# Designing a minibinder for a t-SNARE coiled-coil homology domain

The target is a t-SNARE coiled-coil homology domain-containing protein from Candidatus Kaiserbacteria.

Target sequence: MITDMDITKLKGVFALQADMQHGFREVGERFDQMDEKVDTIASAVGRIENAIDGLAGAIQDLRTENGAGTAHLLRHDRQIEALAVATKITLSH

Starting binder: SILRAFQRGTEALSQRLDAMDRELQRSLARLQGGGASDFTSEELERYRASARGILRAGARAVRRLRRPYRRAIS

Backbone model:
Amino acid sequence: MITDMDITKLKGVFALQADMQHGFREVGERFDQMDEKVDTIASAVGRIENAIDGLAGAIQDLRTENGAGTAHLLRHDRQIEALAVATKITLSH
Amino acid sequence: SILRAFQRGTEALSQRLDAMDRELQRSLARLQGGGASDFTSEELERYRASARGILRAGARAVRRLRRPYRRAIS
């Protein structure tokens, strides 16, 4: 015979079991959210590395092009300044 | 809560990454427009190391937070 007390105990067990299942789902969802945030960070780091590679390449291309002409002029400017310091000559513009 | 603290921490790290990206994009645009570079190669490598460090810290934080639950989740 099932009594009103037995029904109350069963409802309590089912409520606890549902709470435990809900808790496991909540933990899983929270870790999924954390994983998504880490993935977002990983994507942002990838973009930053690509931007750095672009800048490094552009700087190197300028140095290569400057090796044929503009870097020659920049080296001459430094050489002219060094010579002026050594001889105390004021550079003419 | 632990999740809320993680979200605040990773949001701060994401904001730093976004600031780095904007800074790099502005520098690239200036360089392409005939201006000077805002960065040396050494500074660019520091930015790369910092960005990689942020990612490692985020991944490590999730691993550390997940550790007490590994058996219960598996």

All structures and binding outcomes here are computational predictions, not experimental measurements.

## Step 1: S41L

Problem: Binder S41, in the second helix, only grazes target R63. Is S41L predicted to be beneficial?

Solution: Yes, and it becomes the working design. Leucine packs against target A56, I59 and Q60, probably covering a largely nonpolar patch beyond serine's reach. Binder R48 also gains a salt bridge to target E49.

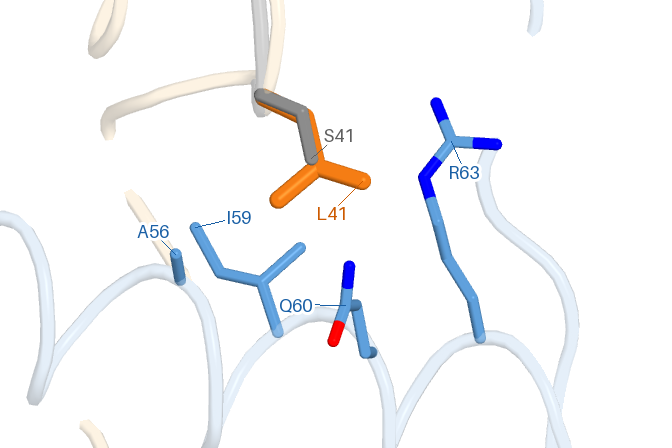
S41L near target A56, I59, Q60 and R63, with the old side chain gray, the new one orange and target residues blue. These views use one predicted model apiece and draw its polar contacts as dashes; a bond that most other predictions lack is treated as absent in the text.

## Step 2: F6L

Problem: Binder F6, in the first helix, rests on target M34. Should we expect F6L to boost binding?

Solution: No, expect a steep decline. Leucine still meets M34, but binder L3 and L65 lose it, and binder T10 leaves target K37. The larger ring may support the surrounding packing.

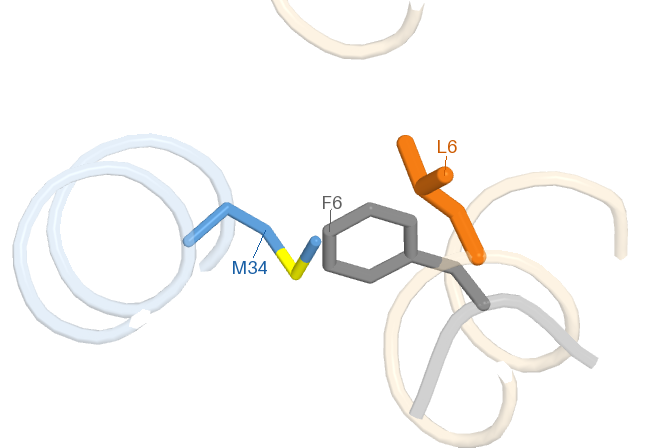
F6L beside target M34.

## Step 3: S14K

Problem: Binder S14, in the first helix, brushes target K37 and I41. With S14K, would predicted binding suffer?

Solution: No, it would hold steady, and S14 stays. Lysine packs on target T40 and A44 but approaches the positive R47, so repulsion may cancel the added contact.

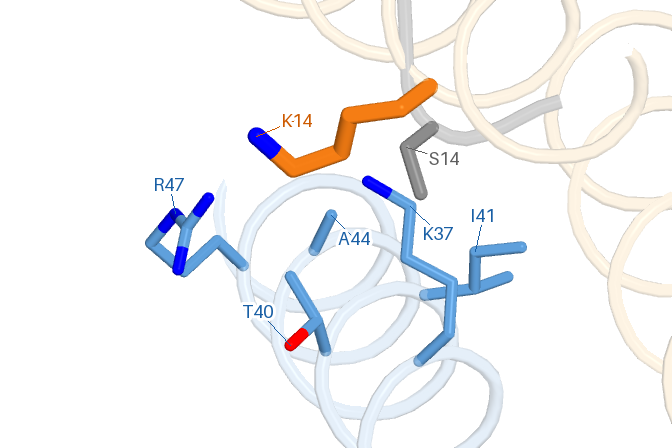
S14K with target K37, T40, I41, A44 and R47.

## Step 4: F39Y

Problem: Binder F39, in the loop between the helices, lightly touches target L55, I59 and H76. Would one anticipate a drop in predicted binding from F39Y?

Solution: Yes, binding is predicted to weaken. Tyrosine packs on target L55, while distant binder T10 loses target K37. These contacts do not clearly explain the decline.

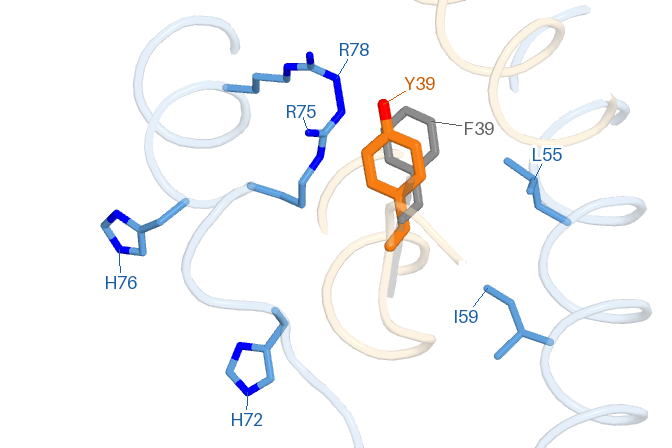
F39Y with target L55, I59, H72, R75, H76 and R78.

## Step 5: F6V

Problem: Binder F6 lies against target M34. Is the F6V variant predicted to be the better binder?

Solution: No, it is predicted to be worse. Valine keeps M34, but binder T10 loses target K37 and I41. As with leucine, a smaller aliphatic side chain seems a poor substitute for the ring.

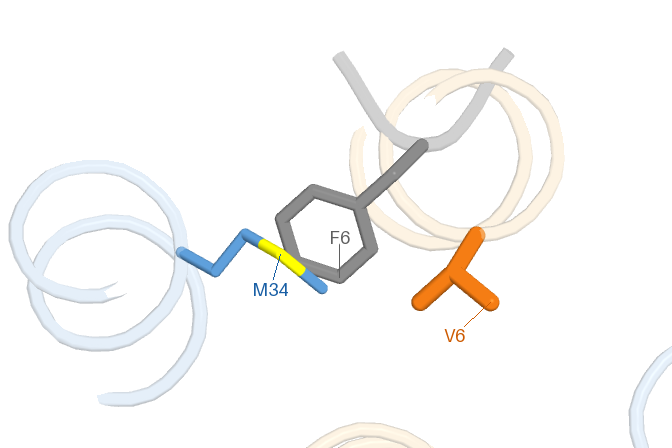
F6V beside target M34.

## Step 6: R66F

Problem: Binder R66, in the second helix, packs on target F31 and forms a salt bridge with D35. Can R66F be regarded as beneficial in the model?

Solution: No, it is predicted to be highly detrimental, and no reliable binding arrangement emerges. Arginine likely suits this site by offering a nonpolar stem to F31 and a charge to D35, which phenylalanine lacks.

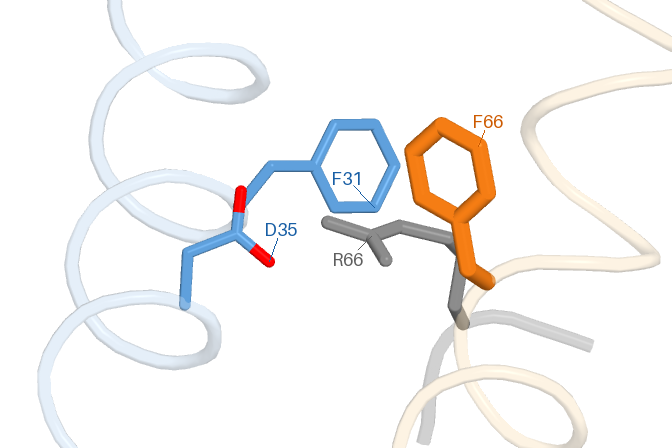
R66F with target F31 and D35.

## Step 7: R46D

Problem: Binder R46, in the second helix, leans on target I80. Should we expect a boost from R46D?

Solution: No, expect much the same binding, so R46 stays. Aspartate makes no lasting target contact, suggesting that the contact with I80 contributes little.

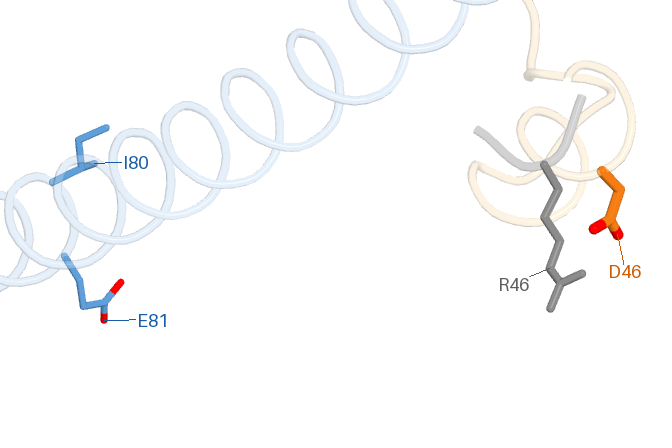
R46D near target I80 and E81.

## Step 8: L55A

Problem: Binder L55, midway along the second helix, packs against target I41 and A42. With L55A, would modelled binding suffer?

Solution: Yes, it would. The binder shifts, alanine meets target V45 instead, and binder L24 loses target L55. A methyl group is probably too small to fill leucine's space.

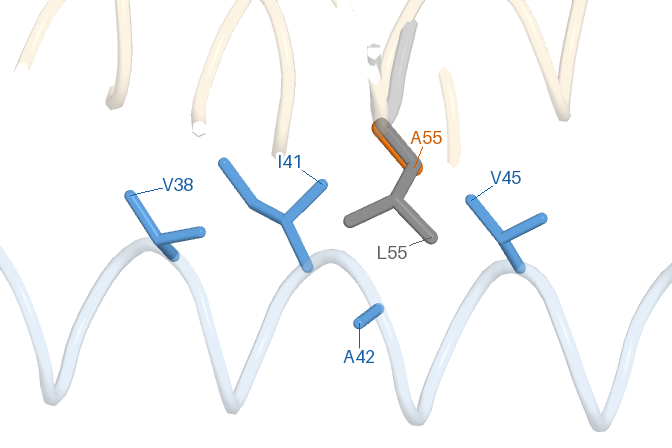
Binder L55A with target V38, I41, A42 and V45.

## Step 9: L17V

Problem: Binder L17, in the first helix, nestles among target I41, A44, V45 and I48. Would L17V be expected to bind less well than the working design?

Solution: Yes, it is predicted to bind less well. Valine keeps A44 and I48 but loses I41 and V45. Its shorter reach and lower helix propensity may both count against it.

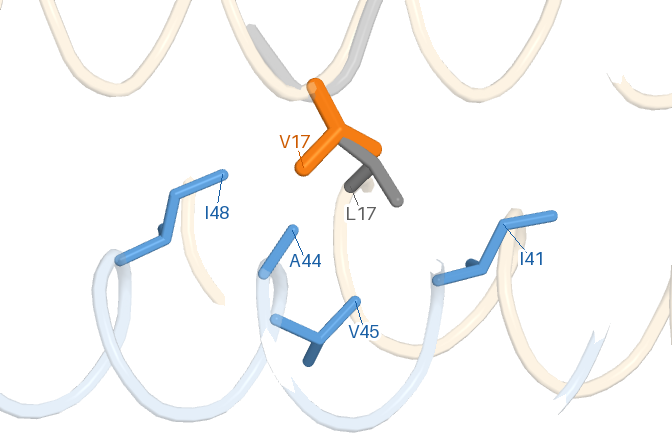
L17V with target I41, A44, V45 and I48.

## Step 10: R52P

Problem: Binder R52, in the second helix, forms a salt bridge with target E49. Is R52P predicted to bind better?

Solution: No, it is predicted to be far worse, and the binder cannot be placed with confidence. Proline removes the charge and probably disrupts the helix, so the lost salt bridge need not be the main cause.

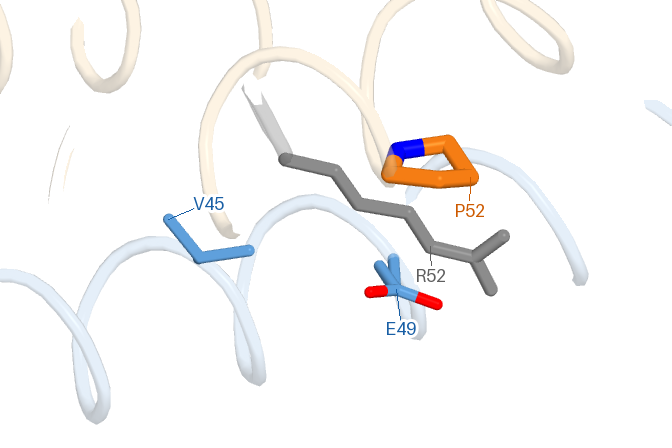
R52P near target V45 and E49, with the variant overlaid on the earlier pose.

## Step 11: G58A

Problem: Binder G58, in the second helix, just reaches target V38. Is G58A predicted to help engage the target?

Solution: Yes, and it joins S41L in the working design. Alanine only skims target V38 and I41, so contacts explain little. It may instead steady the helix, which flexible glycine does poorly.

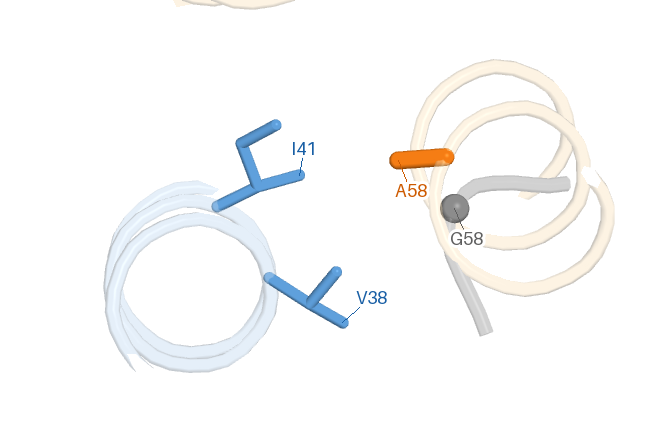
G58A with target V38 and I41.

## Step 12: F6L

Problem: Binder F6 now touches target M34 and K37. Should we expect F6L to boost binding in this background?

Solution: No, expect a decline. Leucine keeps only M34 and the binder shifts. Binder D18 and D21 gain salt bridges to target R47, but these apparently cannot offset the lost packing, including binder L65 on target M34.

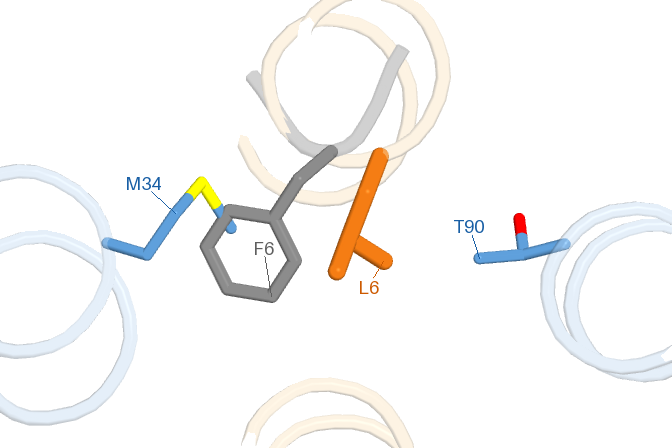
F6L with target M34 and T90.

## Step 13: D21T

Problem: Binder D21, in the first helix, grazes target R47, I48 and A51. With D21T, would predicted binding suffer?

Solution: No, it would hold steady, and D21 stays. Threonine packs on target I48, while binder L17 loses target V45 and I48. Gains and losses may simply balance.

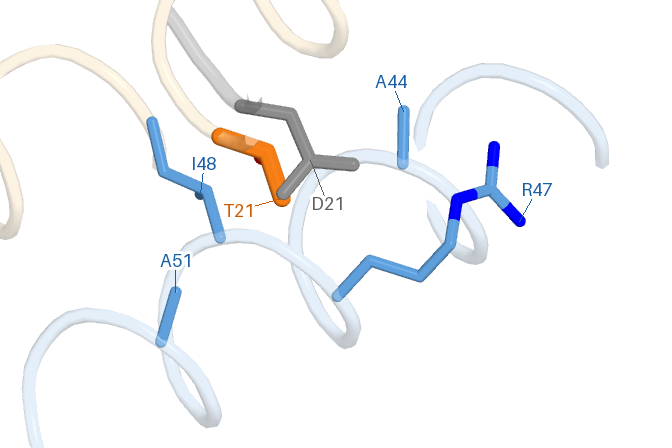
D21T with target A44, R47, I48 and A51.

## Step 14: Y47R

Problem: Binder Y47, in the second helix, has only glancing contact with target I52. Would one anticipate a drop in predicted binding from Y47R?

Solution: No, comparable binding is predicted, and Y47 stays. Arginine meets I52 just as lightly, suggesting a peripheral position.

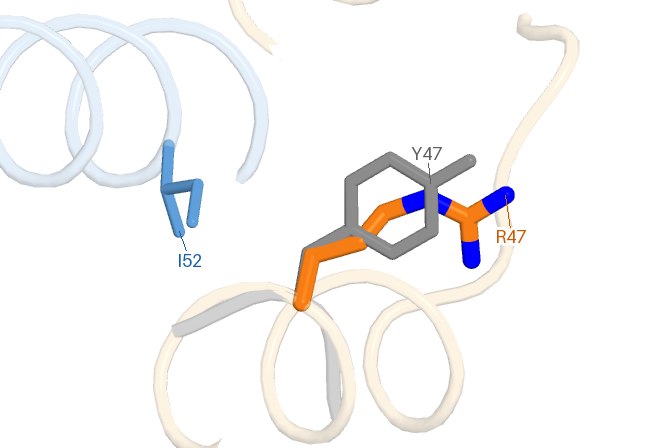
Y47R near target I52.

## Step 15: L44S

Problem: Binder L44, in the second helix, sits against target I52, L55 and A56. Is the L44S variant predicted to be the better binder?

Solution: No, it is predicted to be much worse. Serine keeps only I52, and binder R48 loses its salt bridge to target E49. A small polar group probably leaves this hydrophobic patch poorly covered.

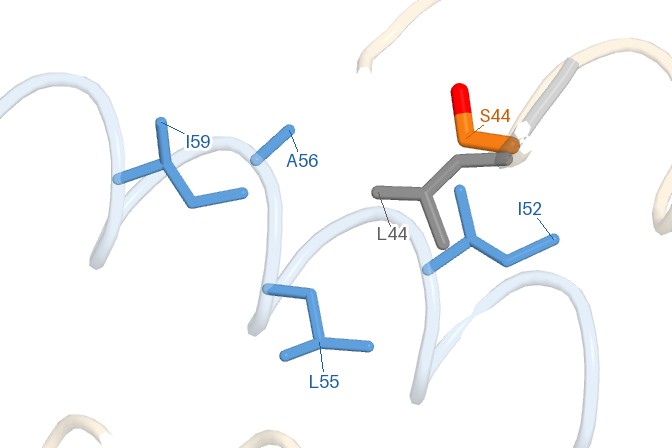
L44S with target I52, L55, A56 and I59.

## Step 16: L55A

Problem: Binder L55 still packs on target I41 and A42. With G58A present, is L55A predicted to be beneficial?

Solution: No, it is predicted to be detrimental. Again the binder shifts, alanine meets target V45, and binder L24 loses target L55. The repeat supports a need for nonpolar bulk here.

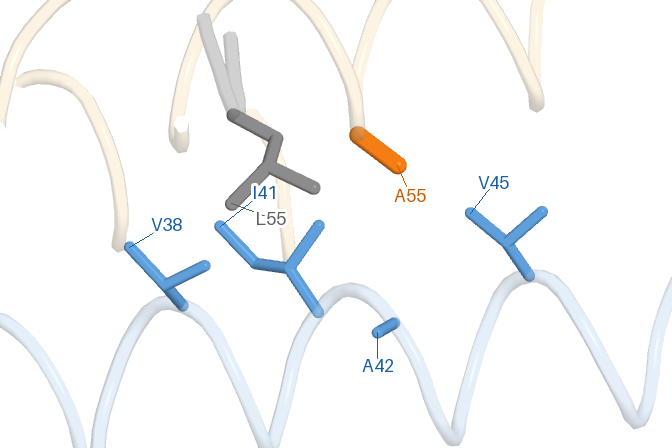
Binder L55A with target V38, I41, A42 and V45.

## Step 17: Q25E

Problem: Binder Q25, in the first helix, brushes target A51. Should we expect Q25E to boost binding?

Solution: Yes, a boost is predicted, and the change enters the working design. Glutamate forms a salt bridge with target R47, and the pose shifts: binder L3 and F6 leave target M34 and reach F24. Both the charge pairing and the repacking may contribute.

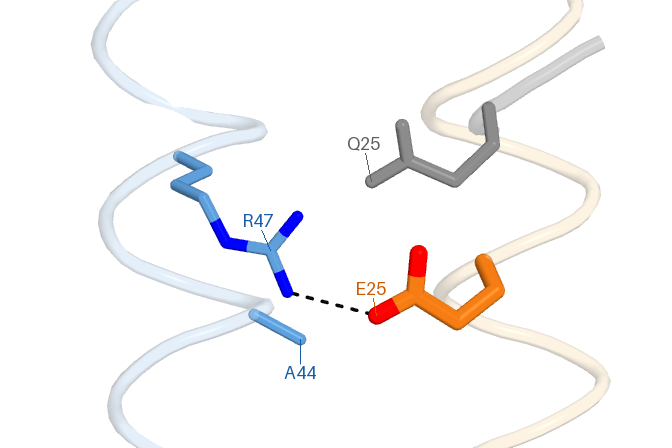
Q25E with target A44 and R47, the old binder overlaid on the new pose.

## Step 18: A36L

Problem: Binder A36, in the loop, packs on target A58 and I59. With A36L, would modelled binding suffer?

Solution: No, it would hold steady, and A36 stays. Leucine contacts target L55 and A58, apparently trading one contact for another.

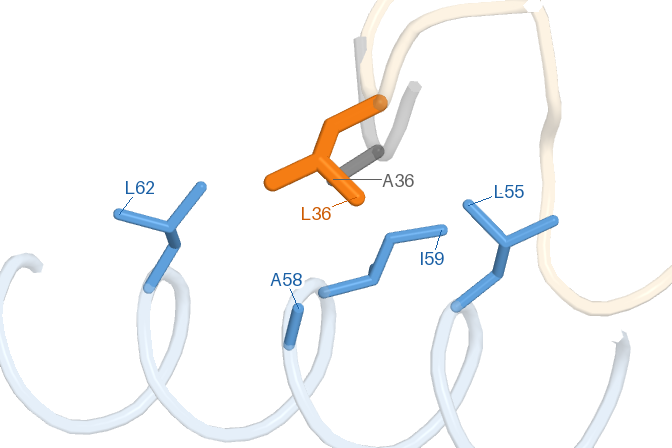
A36L with target L55, A58, I59 and L62.

## The resulting design

The best design carries Q25E, S41L and G58A. It is predicted to bind far better than the starting binder, with a confidently modelled interface.

Final sequence: SILRAFQRGTEALSQRLDAMDRELERSLARLQGGGASDFTLEELERYRASARGILRAAARAVRRLRRPYRRAIS

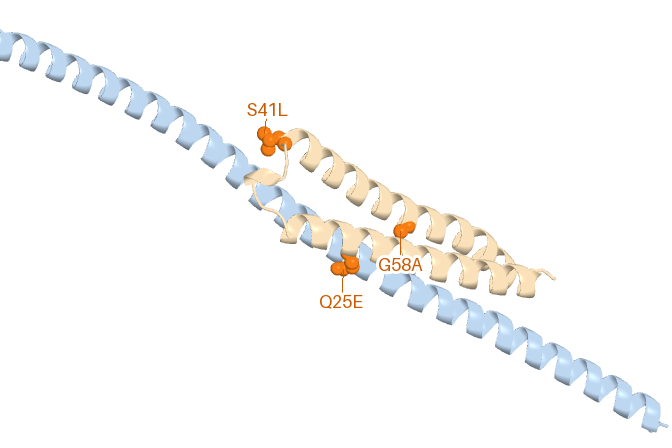
The final complex, target pale blue and binder pale orange, with side chains that differ from the start as orange spheres.

## What the target wants

The predictions favor two intact helices covering the target's long hydrophobic stripe with sizeable nonpolar side chains. Binder L41 and L44 cover the patch formed by target I52, L55, A56 and I59. Binder L55 meets target I41 and A42, while binder L17 finishes against target M34, K37, V38 and I41. Binder F6 finishes on target F24 and V27, though its ring was compared with leucine and valine only before the shift with Q25E.

They also favor complementary charges alongside that stripe: binder E25 with target R47, binder R66 with target D35, and binder R48 and R52 with target E49. Alanine is preferred to glycine at binder position 58.

The models argue against shrinking binder F6, L17, L44 or L55, swapping R66 for phenylalanine, putting tyrosine at 39, or placing proline at 52. The changes tried at binder positions 14, 21, 36, 46 and 47 make little predicted difference, so an added contact alone does not promise a better design.